The target is the bacterial small ribosomal subunit protein bS20: MANIKQQIKRNKTNEKARKRNASKKSAFRTAIKKVKLAVAANDLANAELLLKEAFRLIDKSVSDGVQHQNTAARRKSQLSTLVNTLK

The starting nanobody is: EVQLVESGGGVVQPGGSLRLSCAASGFISSFKLMYWYRQAAGIERELIATITKSGFTNYVDSVKGRFTISRDNSENTMYLQMNSLRAEDTGLYYCAADDISVRSGETYDYWGQGTLVTVSS

A model of the two together, with the target as the first chain:
Amino acid sequence: MANIKQQIKRNKTNEKARKRNASKKSAFRTAIKKVKLAVAANDLANAELLLKEAFRLIDKSVSDGVQHQNTAARRKSQLSTLVNTLK
Amino acid sequence: EVQLVESGGGVVQPGGSLRLSCAASGFISSFKLMYWYRQAAGIERELIATITKSGFTNYVDSVKGRFTISRDNSENTMYLQMNSLRAEDTGLYYCAADDISVRSGETYDYWGQGTLVTVSS
Repeated sequence: MANIKQQIKRNKTNEKARKRNASKKSAFRTAIKKVKLAVAANDLANAELLLKEAFRLIDKSVSDGVQHQNTAARRKSQLSTLVNTLK
Repeated sequence: EVQLVESGGGVVQPGGSLRLSCAASGFISSFKLMYWYRQAAGIERELIATITKSGFTNYVDSVKGRFTISRDNSENTMYLQMNSLRAEDTGLYYCAADDISVRSGETYDYWGQGTLVTVSS
């Protein structure tokens, strides 16, 4: 049955794409978490360093197609404001 | 599963005071970082204050000296004391929290529905 073979192939392709997208999202989400942890520890120097890395990974996520440009810009602005409260 | 509910908003004259509450429900074990945001009409939501689990507080310049964030872990509630209110403080005020665990995993963003503060003569 041609339909059954197509469904099996689509299921494998969908699962592979889902795992790749989860891995890419984990990278910028982990970077955001690190910034927030540094802010929670009141560590300005570390928070600023981690903010630069988070910006890089957030921008990469837009290029990779796992995050919309407007959402990425909002996240960067919110993180920057958060870190600036430590000053 | 965690819900945040703001209360205490209202209408107040310039120079007046209001105290906002953010009650948490569900499984609040601990939030390392909690926030107050506000949103005026036609403007994006802006961060105004933060508080850590250990009680360290931070503020944006526009509210420093006028607003005080606090939390009562025994009541599972966060507060925002707003003094010397100005017309530009008018807006919808939201509490928010992140569940930043020490273990590997995704952070969860929790938001309240907002409470309206109107500062008018």

All structures and outcomes here are computed predictions, with no experiments behind them.

## Design 1: Ser101 and Gly105

What happens when the nanobody has aspartate in place of Ser101 and asparagine in place of Gly105? In its CDR3 loop, Ser101 makes a backbone hydrogen bond to target Lys33, which Gly105 grazes.

Predicted affinity is essentially unchanged, so the starting nanobody remains the template, the best design so far and the basis for the next. Asp101 keeps the bond, probably because it needs no particular side chain.

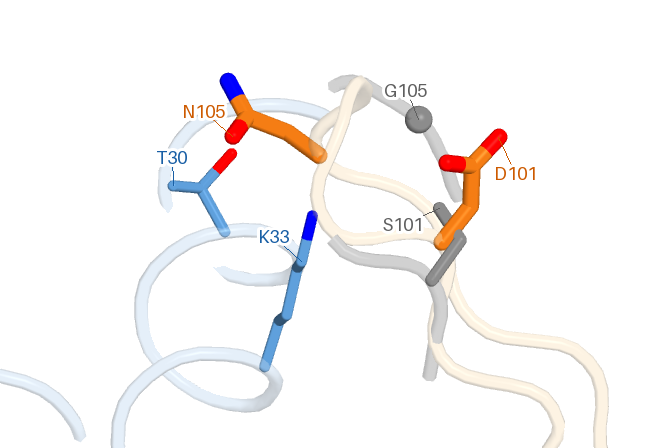
Binder Asp101 and Asn105 (orange) replace the old residues (gray) near target Thr30 and Lys33 (blue). Each close-up shows one of several predicted models, with close polar atoms joined by dashes; a bond that most other predictions lack is treated as absent in the text.

## Design 2: Phe56 and Asn58

How about arginine in place of Phe56 and isoleucine in place of Asn58? In CDR2, Phe56 rests against target Asn42, and Asn58 against target Thr85 and Leu86.

This design scores far below the template. No reliable binding pose emerges, so contacts cannot explain the drop.

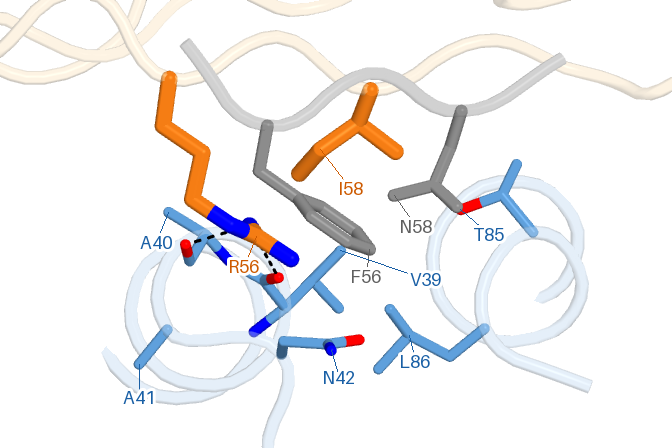
Binder Arg56 and Ile58 appear with target Asn42, Thr85 and Leu86.

## Design 3: Ile100 and Gly105

What comes of aspartate in place of Ile100 and glutamate in place of Gly105? Ile100 lies against target Lys33, Lys36 and Leu37, while Gly105 skims that same Lys33.

The design roughly ties with the template, which stays. Asp100 gives up the packing, but Glu105 hydrogen-bonds to target Ser26, perhaps compensating.

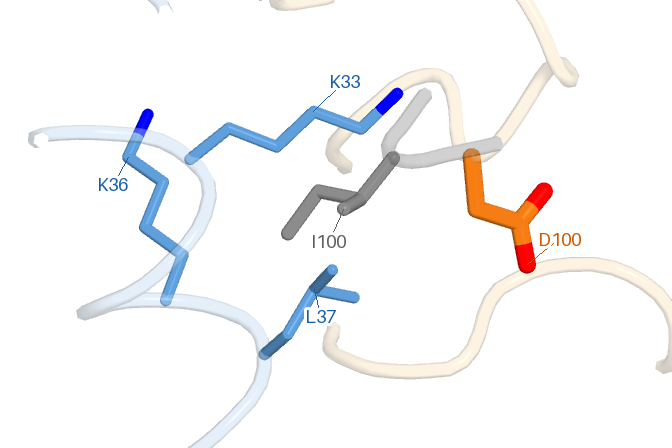
Aspartate replaces Ile100 near target Lys33, Lys36 and Leu37.

## Design 4: Lys32, Phe56 and Asn58

What about methionine in place of Lys32 and leucines in place of Phe56 and Asn58? Lys32 brushes target Leu37 and Ala40, and the others meet target Asn42, Thr85 and Leu86.

Predicted affinity decreases sharply. Without a dependable pose, the cause stays open.

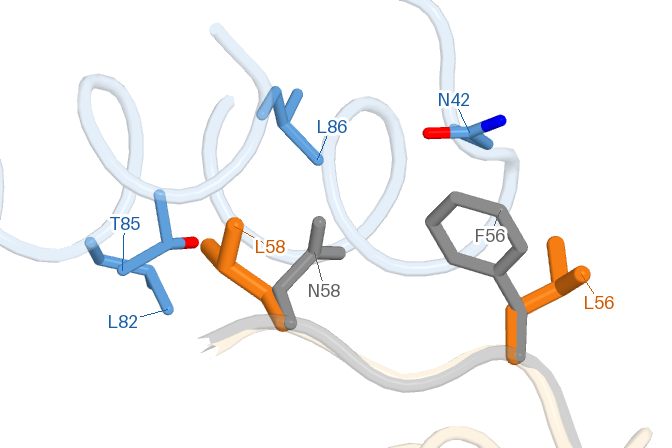
Binder Leu56 and Leu58 are overlaid on the template's pose near target Asn42, Thr85 and Leu86.

## Design 5: Phe56 and Asp98

How does the nanobody fare with histidine in place of Phe56 and glutamate in place of Asp98? Phe56 contacts target Asn42, and Asp98 forms a salt bridge with target Lys36.

It scores below the template, with an uncertain pose. Glutamate's extra length might disturb the bridge, but either substitution could be responsible.

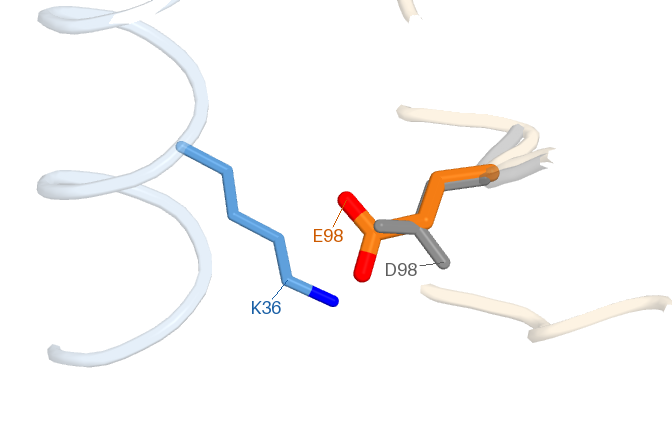
Binder Glu98 is overlaid on the template's pose beside target Lys36.

## Design 6: Lys32 and Ile100

What follows from serine in place of Lys32 and leucine in place of Ile100? Lys32, in CDR1, grazes target Leu37 and Ala40; Ile100 sits against target Lys33, Lys36 and Leu37.

Predicted affinity increases, making this the template. Leu100 packs against target Lys36 and Leu37, and Ser32 just reaches target Ala40. Leucine may fit better, or shedding a positive charge may suit this lysine-rich helix.

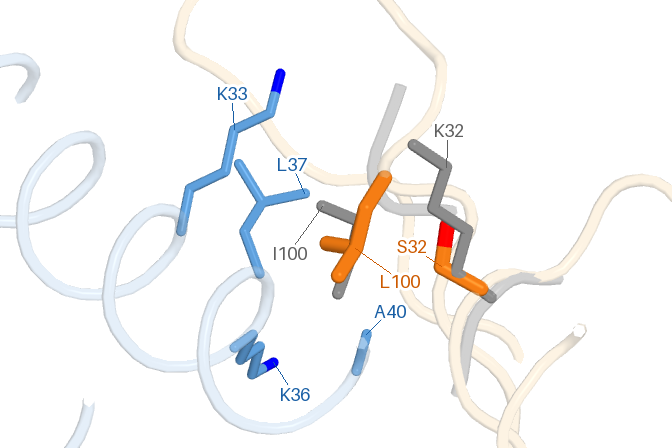
Binder Ser32 and Leu100 appear with target Lys33, Lys36, Leu37 and Ala40.

## Design 7: Phe56, Thr107 and Asp109

What about arginine in place of Phe56, leucine in place of Thr107 and glutamate in place of Asp109? Phe56 touches target Asn42; in CDR3, Thr107 touches target Lys33 and Asp109 pairs with target Lys36.

The design scores above the template and replaces it. Arg56 hydrogen-bonds to the backbone of target Val39 and Ala40, Leu107 covers target Ile32 and Lys33, and Glu109 forms salt bridges with target Lys36 and Arg75. Leucine's greasier surface and glutamate's longer reach plausibly help, though no substitution is tested alone.

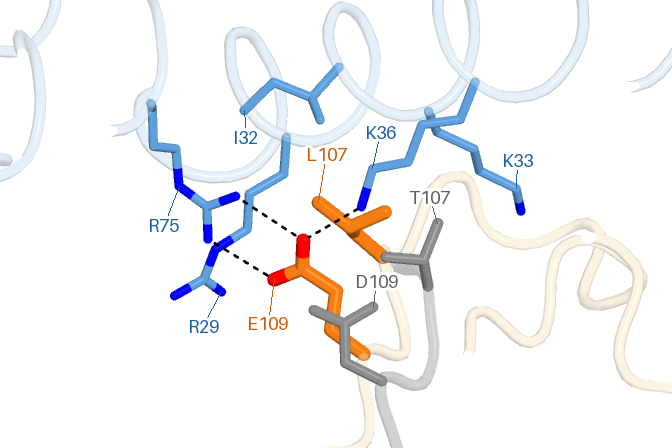
Binder Leu107 and Glu109 appear with target Ile32, Lys33, Lys36 and Arg75.

## Design 8: Asn58 and Val102

What changes with histidine in place of Asn58 and tryptophan in place of Val102? Asn58 leans on target Thr85, and Val102, in CDR3, makes a backbone hydrogen bond to target Lys33.

Predicted affinity decreases steeply. The pose shifts: His58 meets target Thr81 as well, but binder Arg56 loses its hydrogen bonds and framework Leu47 leaves target Leu82. Added bulk may be displacing the nanobody.

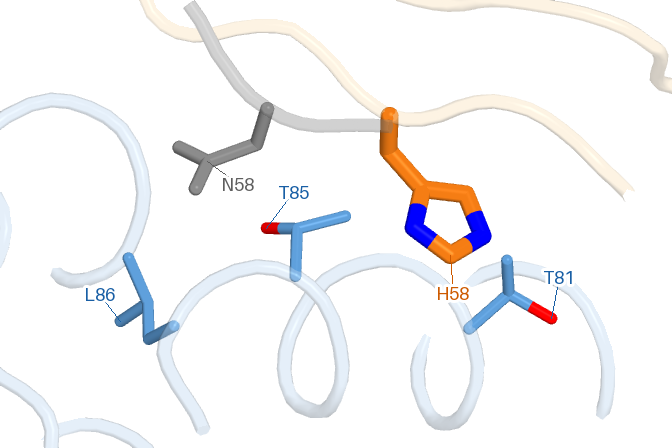
Histidine replaces Asn58 near target Thr81, Thr85 and Leu86.

## Design 9: Leu100, Arg103 and Gly105

How does CDR3 take lysine in place of Leu100, proline in place of Arg103 and leucine in place of Gly105? Leu100 contacts target Lys36 and Leu37, Arg103 has no lasting partner, and Gly105 makes a backbone hydrogen bond to target Thr30.

The result scores far below the template and cannot be placed reliably. Charge repulsion or a stiffer loop could be responsible.

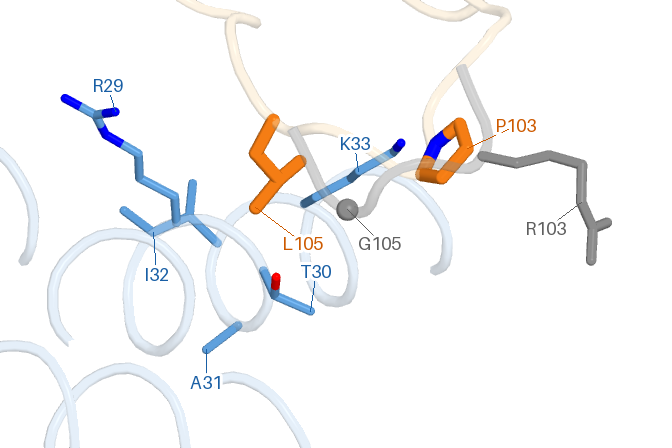
Binder Pro103 and Leu105 are overlaid on the template's pose along target Arg29 to Lys33.

## Design 10: Thr50 and Asp99

What do serine in place of Thr50 and glutamate in place of Asp99 do? Thr50, in CDR2, lightly touches target Leu82; Asp99, in CDR3, makes no consistent target contact.

Predicted affinity decreases greatly, and the pose is unresolved. Such sparse contacts offer no explanation.

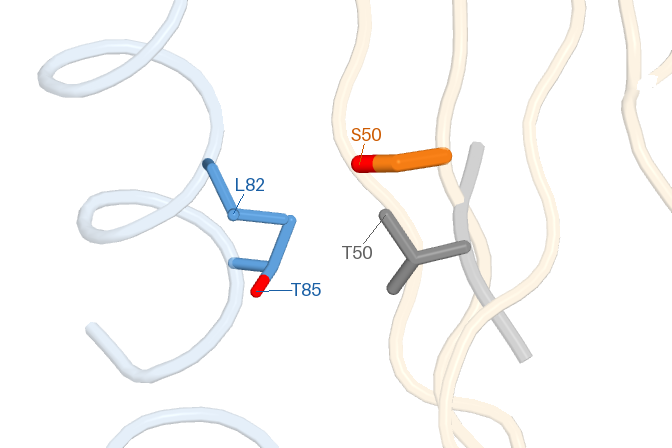
Serine replaces Thr50 near target Leu82 and Thr85.

## Design 11: Tyr59, Gly105 and Glu106

What about histidine in place of Tyr59, tyrosine in place of Gly105 and aspartate in place of Glu106? Tyr59 grazes target Thr85, while Gly105 and Glu106 make backbone hydrogen bonds to target Thr30 and Lys33, respectively.

This one scores far below the template. Those bonds vanish, and binder Tyr35 and Leu47 come off target Leu82, which binder Leu33 and Thr50 now meet. Tyrosine may be too bulky for the loop's shape.

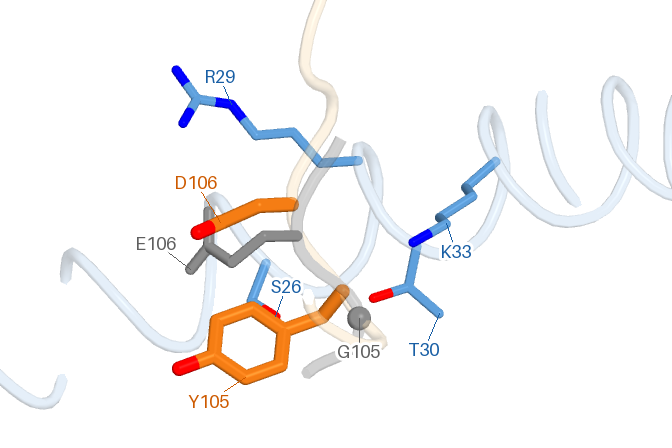
Binder Tyr105 and Asp106 appear with target Arg29, Thr30 and Lys33.

## Design 12: Ser32 and Val102

Where do asparagine in place of Ser32 and aspartate in place of Val102 lead? Ser32 skims target Ala40, and Val102 bonds through its backbone to target Lys33.

Predicted affinity increases, and both substitutions join the template. Their contacts are unchanged and leave the gain unexplained, though aspartate's negative charge may suit the basic helix.

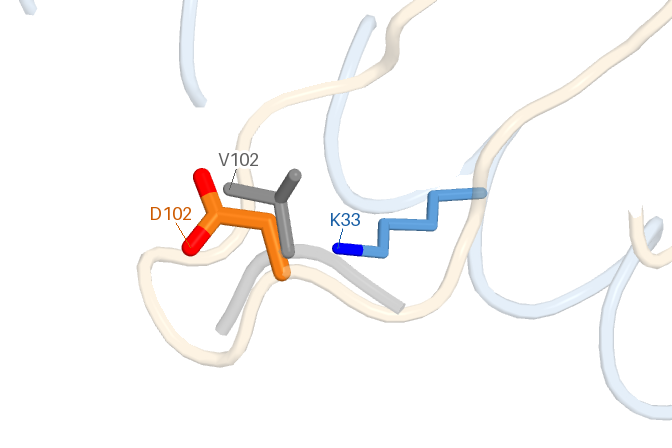
Aspartate replaces Val102 beside target Lys33.

## Design 13: Leu100 and Glu109

What happens with phenylalanine in place of Leu100 and glutamine in place of Glu109? Leu100 now lies across target Lys33, Lys36 and Leu37, and Glu109 pairs with target Lys36 and Arg75.

A large decrease in predicted affinity follows. Neutral Gln109 forms no salt bridges, and Phe100 loses target Lys33. The missing charge is a likely cause, though the ring may contribute.

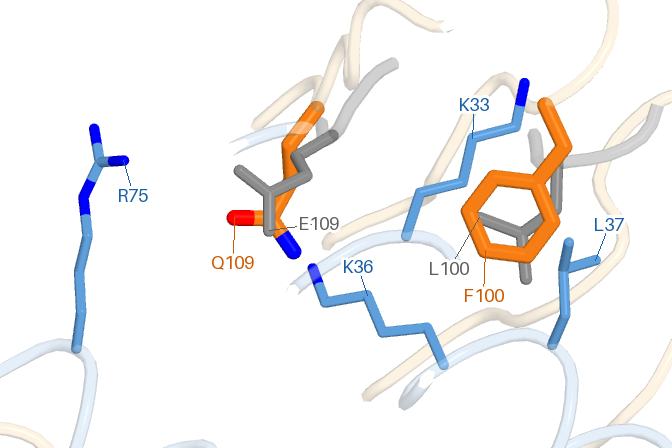
Binder Phe100 and Gln109 appear with target Lys33, Lys36, Leu37 and Arg75.

## Design 14: Tyr35 and Leu107

How about tryptophan in place of Tyr35 and methionine in place of Leu107? Tyr35, in CDR1, rests on target Leu82; Leu107 covers target Ile32 and Lys33 and bonds through its backbone to target Arg29.

The design scores far below the template. In a shifted pose, Trp35 merely brushes target Lys36, Met107 keeps only target Ile32, and binder Glu109 loses target Arg75. The larger ring may crowd the interface.

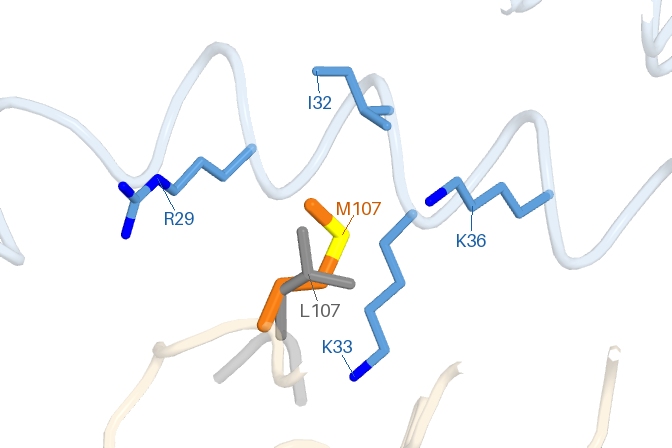
Methionine replaces Leu107 near target Ile32 and Lys33, with the template overlaid on the new pose.

## Design 15: Asn58 and Glu106

What results from tyrosine in place of Asn58 and aspartate in place of Glu106? Asn58 sits against target Thr85, and the Glu106 backbone bonds to target Lys33.

Predicted affinity decreases sharply. Yet Asp106 keeps its bond, and Tyr58 hydrogen-bonds to target Asn42 while contacting target Thr85 and Leu86, so the contacts do not account for the loss.

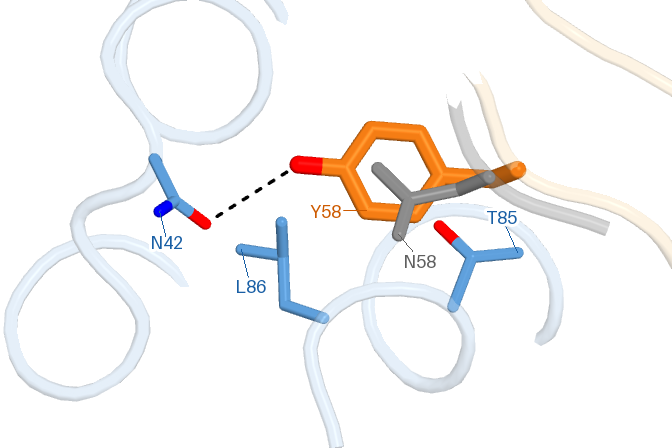
Tyrosine replaces Asn58 near target Asn42, Thr85 and Leu86.

## Design 16: Asn58 and Glu106 again

And threonine in place of Asn58, beside target Thr85, again with aspartate in place of Glu106, beside target Lys33?

Predicted affinity holds about level, and the template stays. Thr58 hydrogen-bonds to target Thr85, and Asp106 adds a salt bridge with target Arg29. Only position 58 differs from the previous design, which implicates the tyrosine there and suggests that small polar side chains fit better.

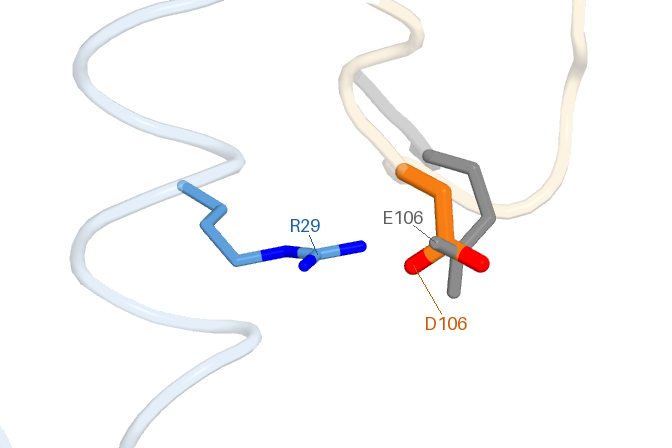
Aspartate replaces Glu106 beside target Arg29.

## Design 17: Leu33 and Glu109

What do tyrosines in place of Leu33 and Glu109 bring? Leu33, in CDR1, nestles against target Lys36, Val39 and Ala40, while Glu109 pairs with target Lys36 and Arg75.

The design scores far below the template, with no trustworthy pose. Crowding and lost charge are both plausible causes.

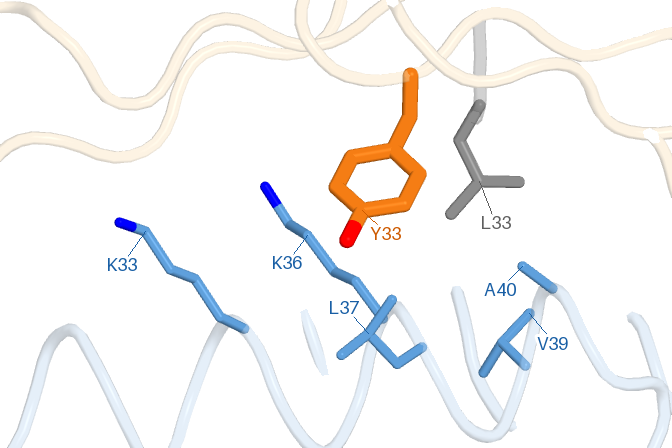
Tyrosine replaces binder Leu33 near target Lys36, Val39 and Ala40.

## Design 18: Thr52, Leu100 and Glu106

What about arginine in place of Thr52, isoleucine in place of Leu100 and aspartate in place of Glu106? Thr52, in CDR2, touches target Ala40; Leu100 spans target Lys33, Lys36 and Leu37; Glu106 bonds to target Lys33.

Predicted affinity decreases greatly. Arg52 gains hydrogen bonds to target Val39, Ala40 and Asn42, but Ile100 loses target Lys36 and Asp106 disengages. The CDR3 losses may outweigh the new bonds.

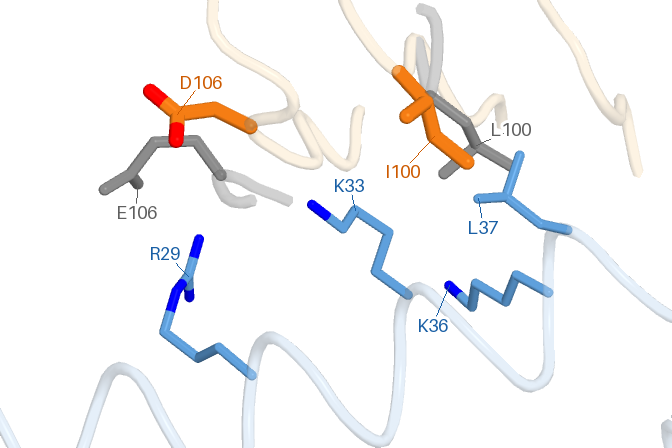
Binder Ile100 and Asp106 appear with target Arg29, Lys33, Lys36 and Leu37.

## What the predictions favor

Design 12 is the best overall, scoring far above the start with a moderately confident predicted interface. It carries Asn32, Arg56, Leu100, Asp102, Leu107 and Glu109: EVQLVESGGGVVQPGGSLRLSCAASGFISSFNLMYWYRQAAGIERELIATITKSGRTNYVDSVKGRFTISRDNSENTMYLQMNSLRAEDTGLYYCAADDLSDRSGELYEYWGQGTLVTVSS

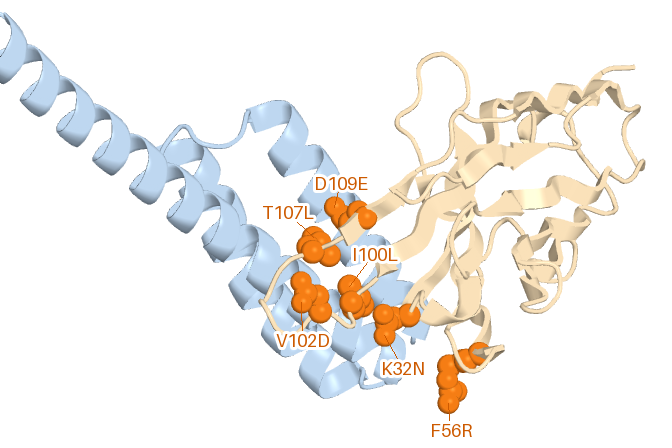
The final complex shows the target in pale blue and the binder in pale orange, with substituted side chains as orange spheres.

The predictions favor a binder that meets this target's basic helices with negative charge and moderately sized hydrophobic side chains. Binder Asp98 and Glu109 pair with target Lys36, and the glutamate also reaches target Arg75. Binder leucines 33, 100 and 107 cover the target helix from Ile32 to Ala40, while binder Tyr35, Tyr37 and Leu47 cover target Gln78, Thr81 and Leu82. Binder position 58 does best small and polar, as asparagine or threonine.

The predictions also favor preserving the CDR3 backbone bonds to target Arg29, Thr30 and Lys33. They argue against neutralizing binder position 109, placing lysine at 100, or adding aromatic bulk at 33, 35, 58 or 105, although most of these warnings come from substitutions made together.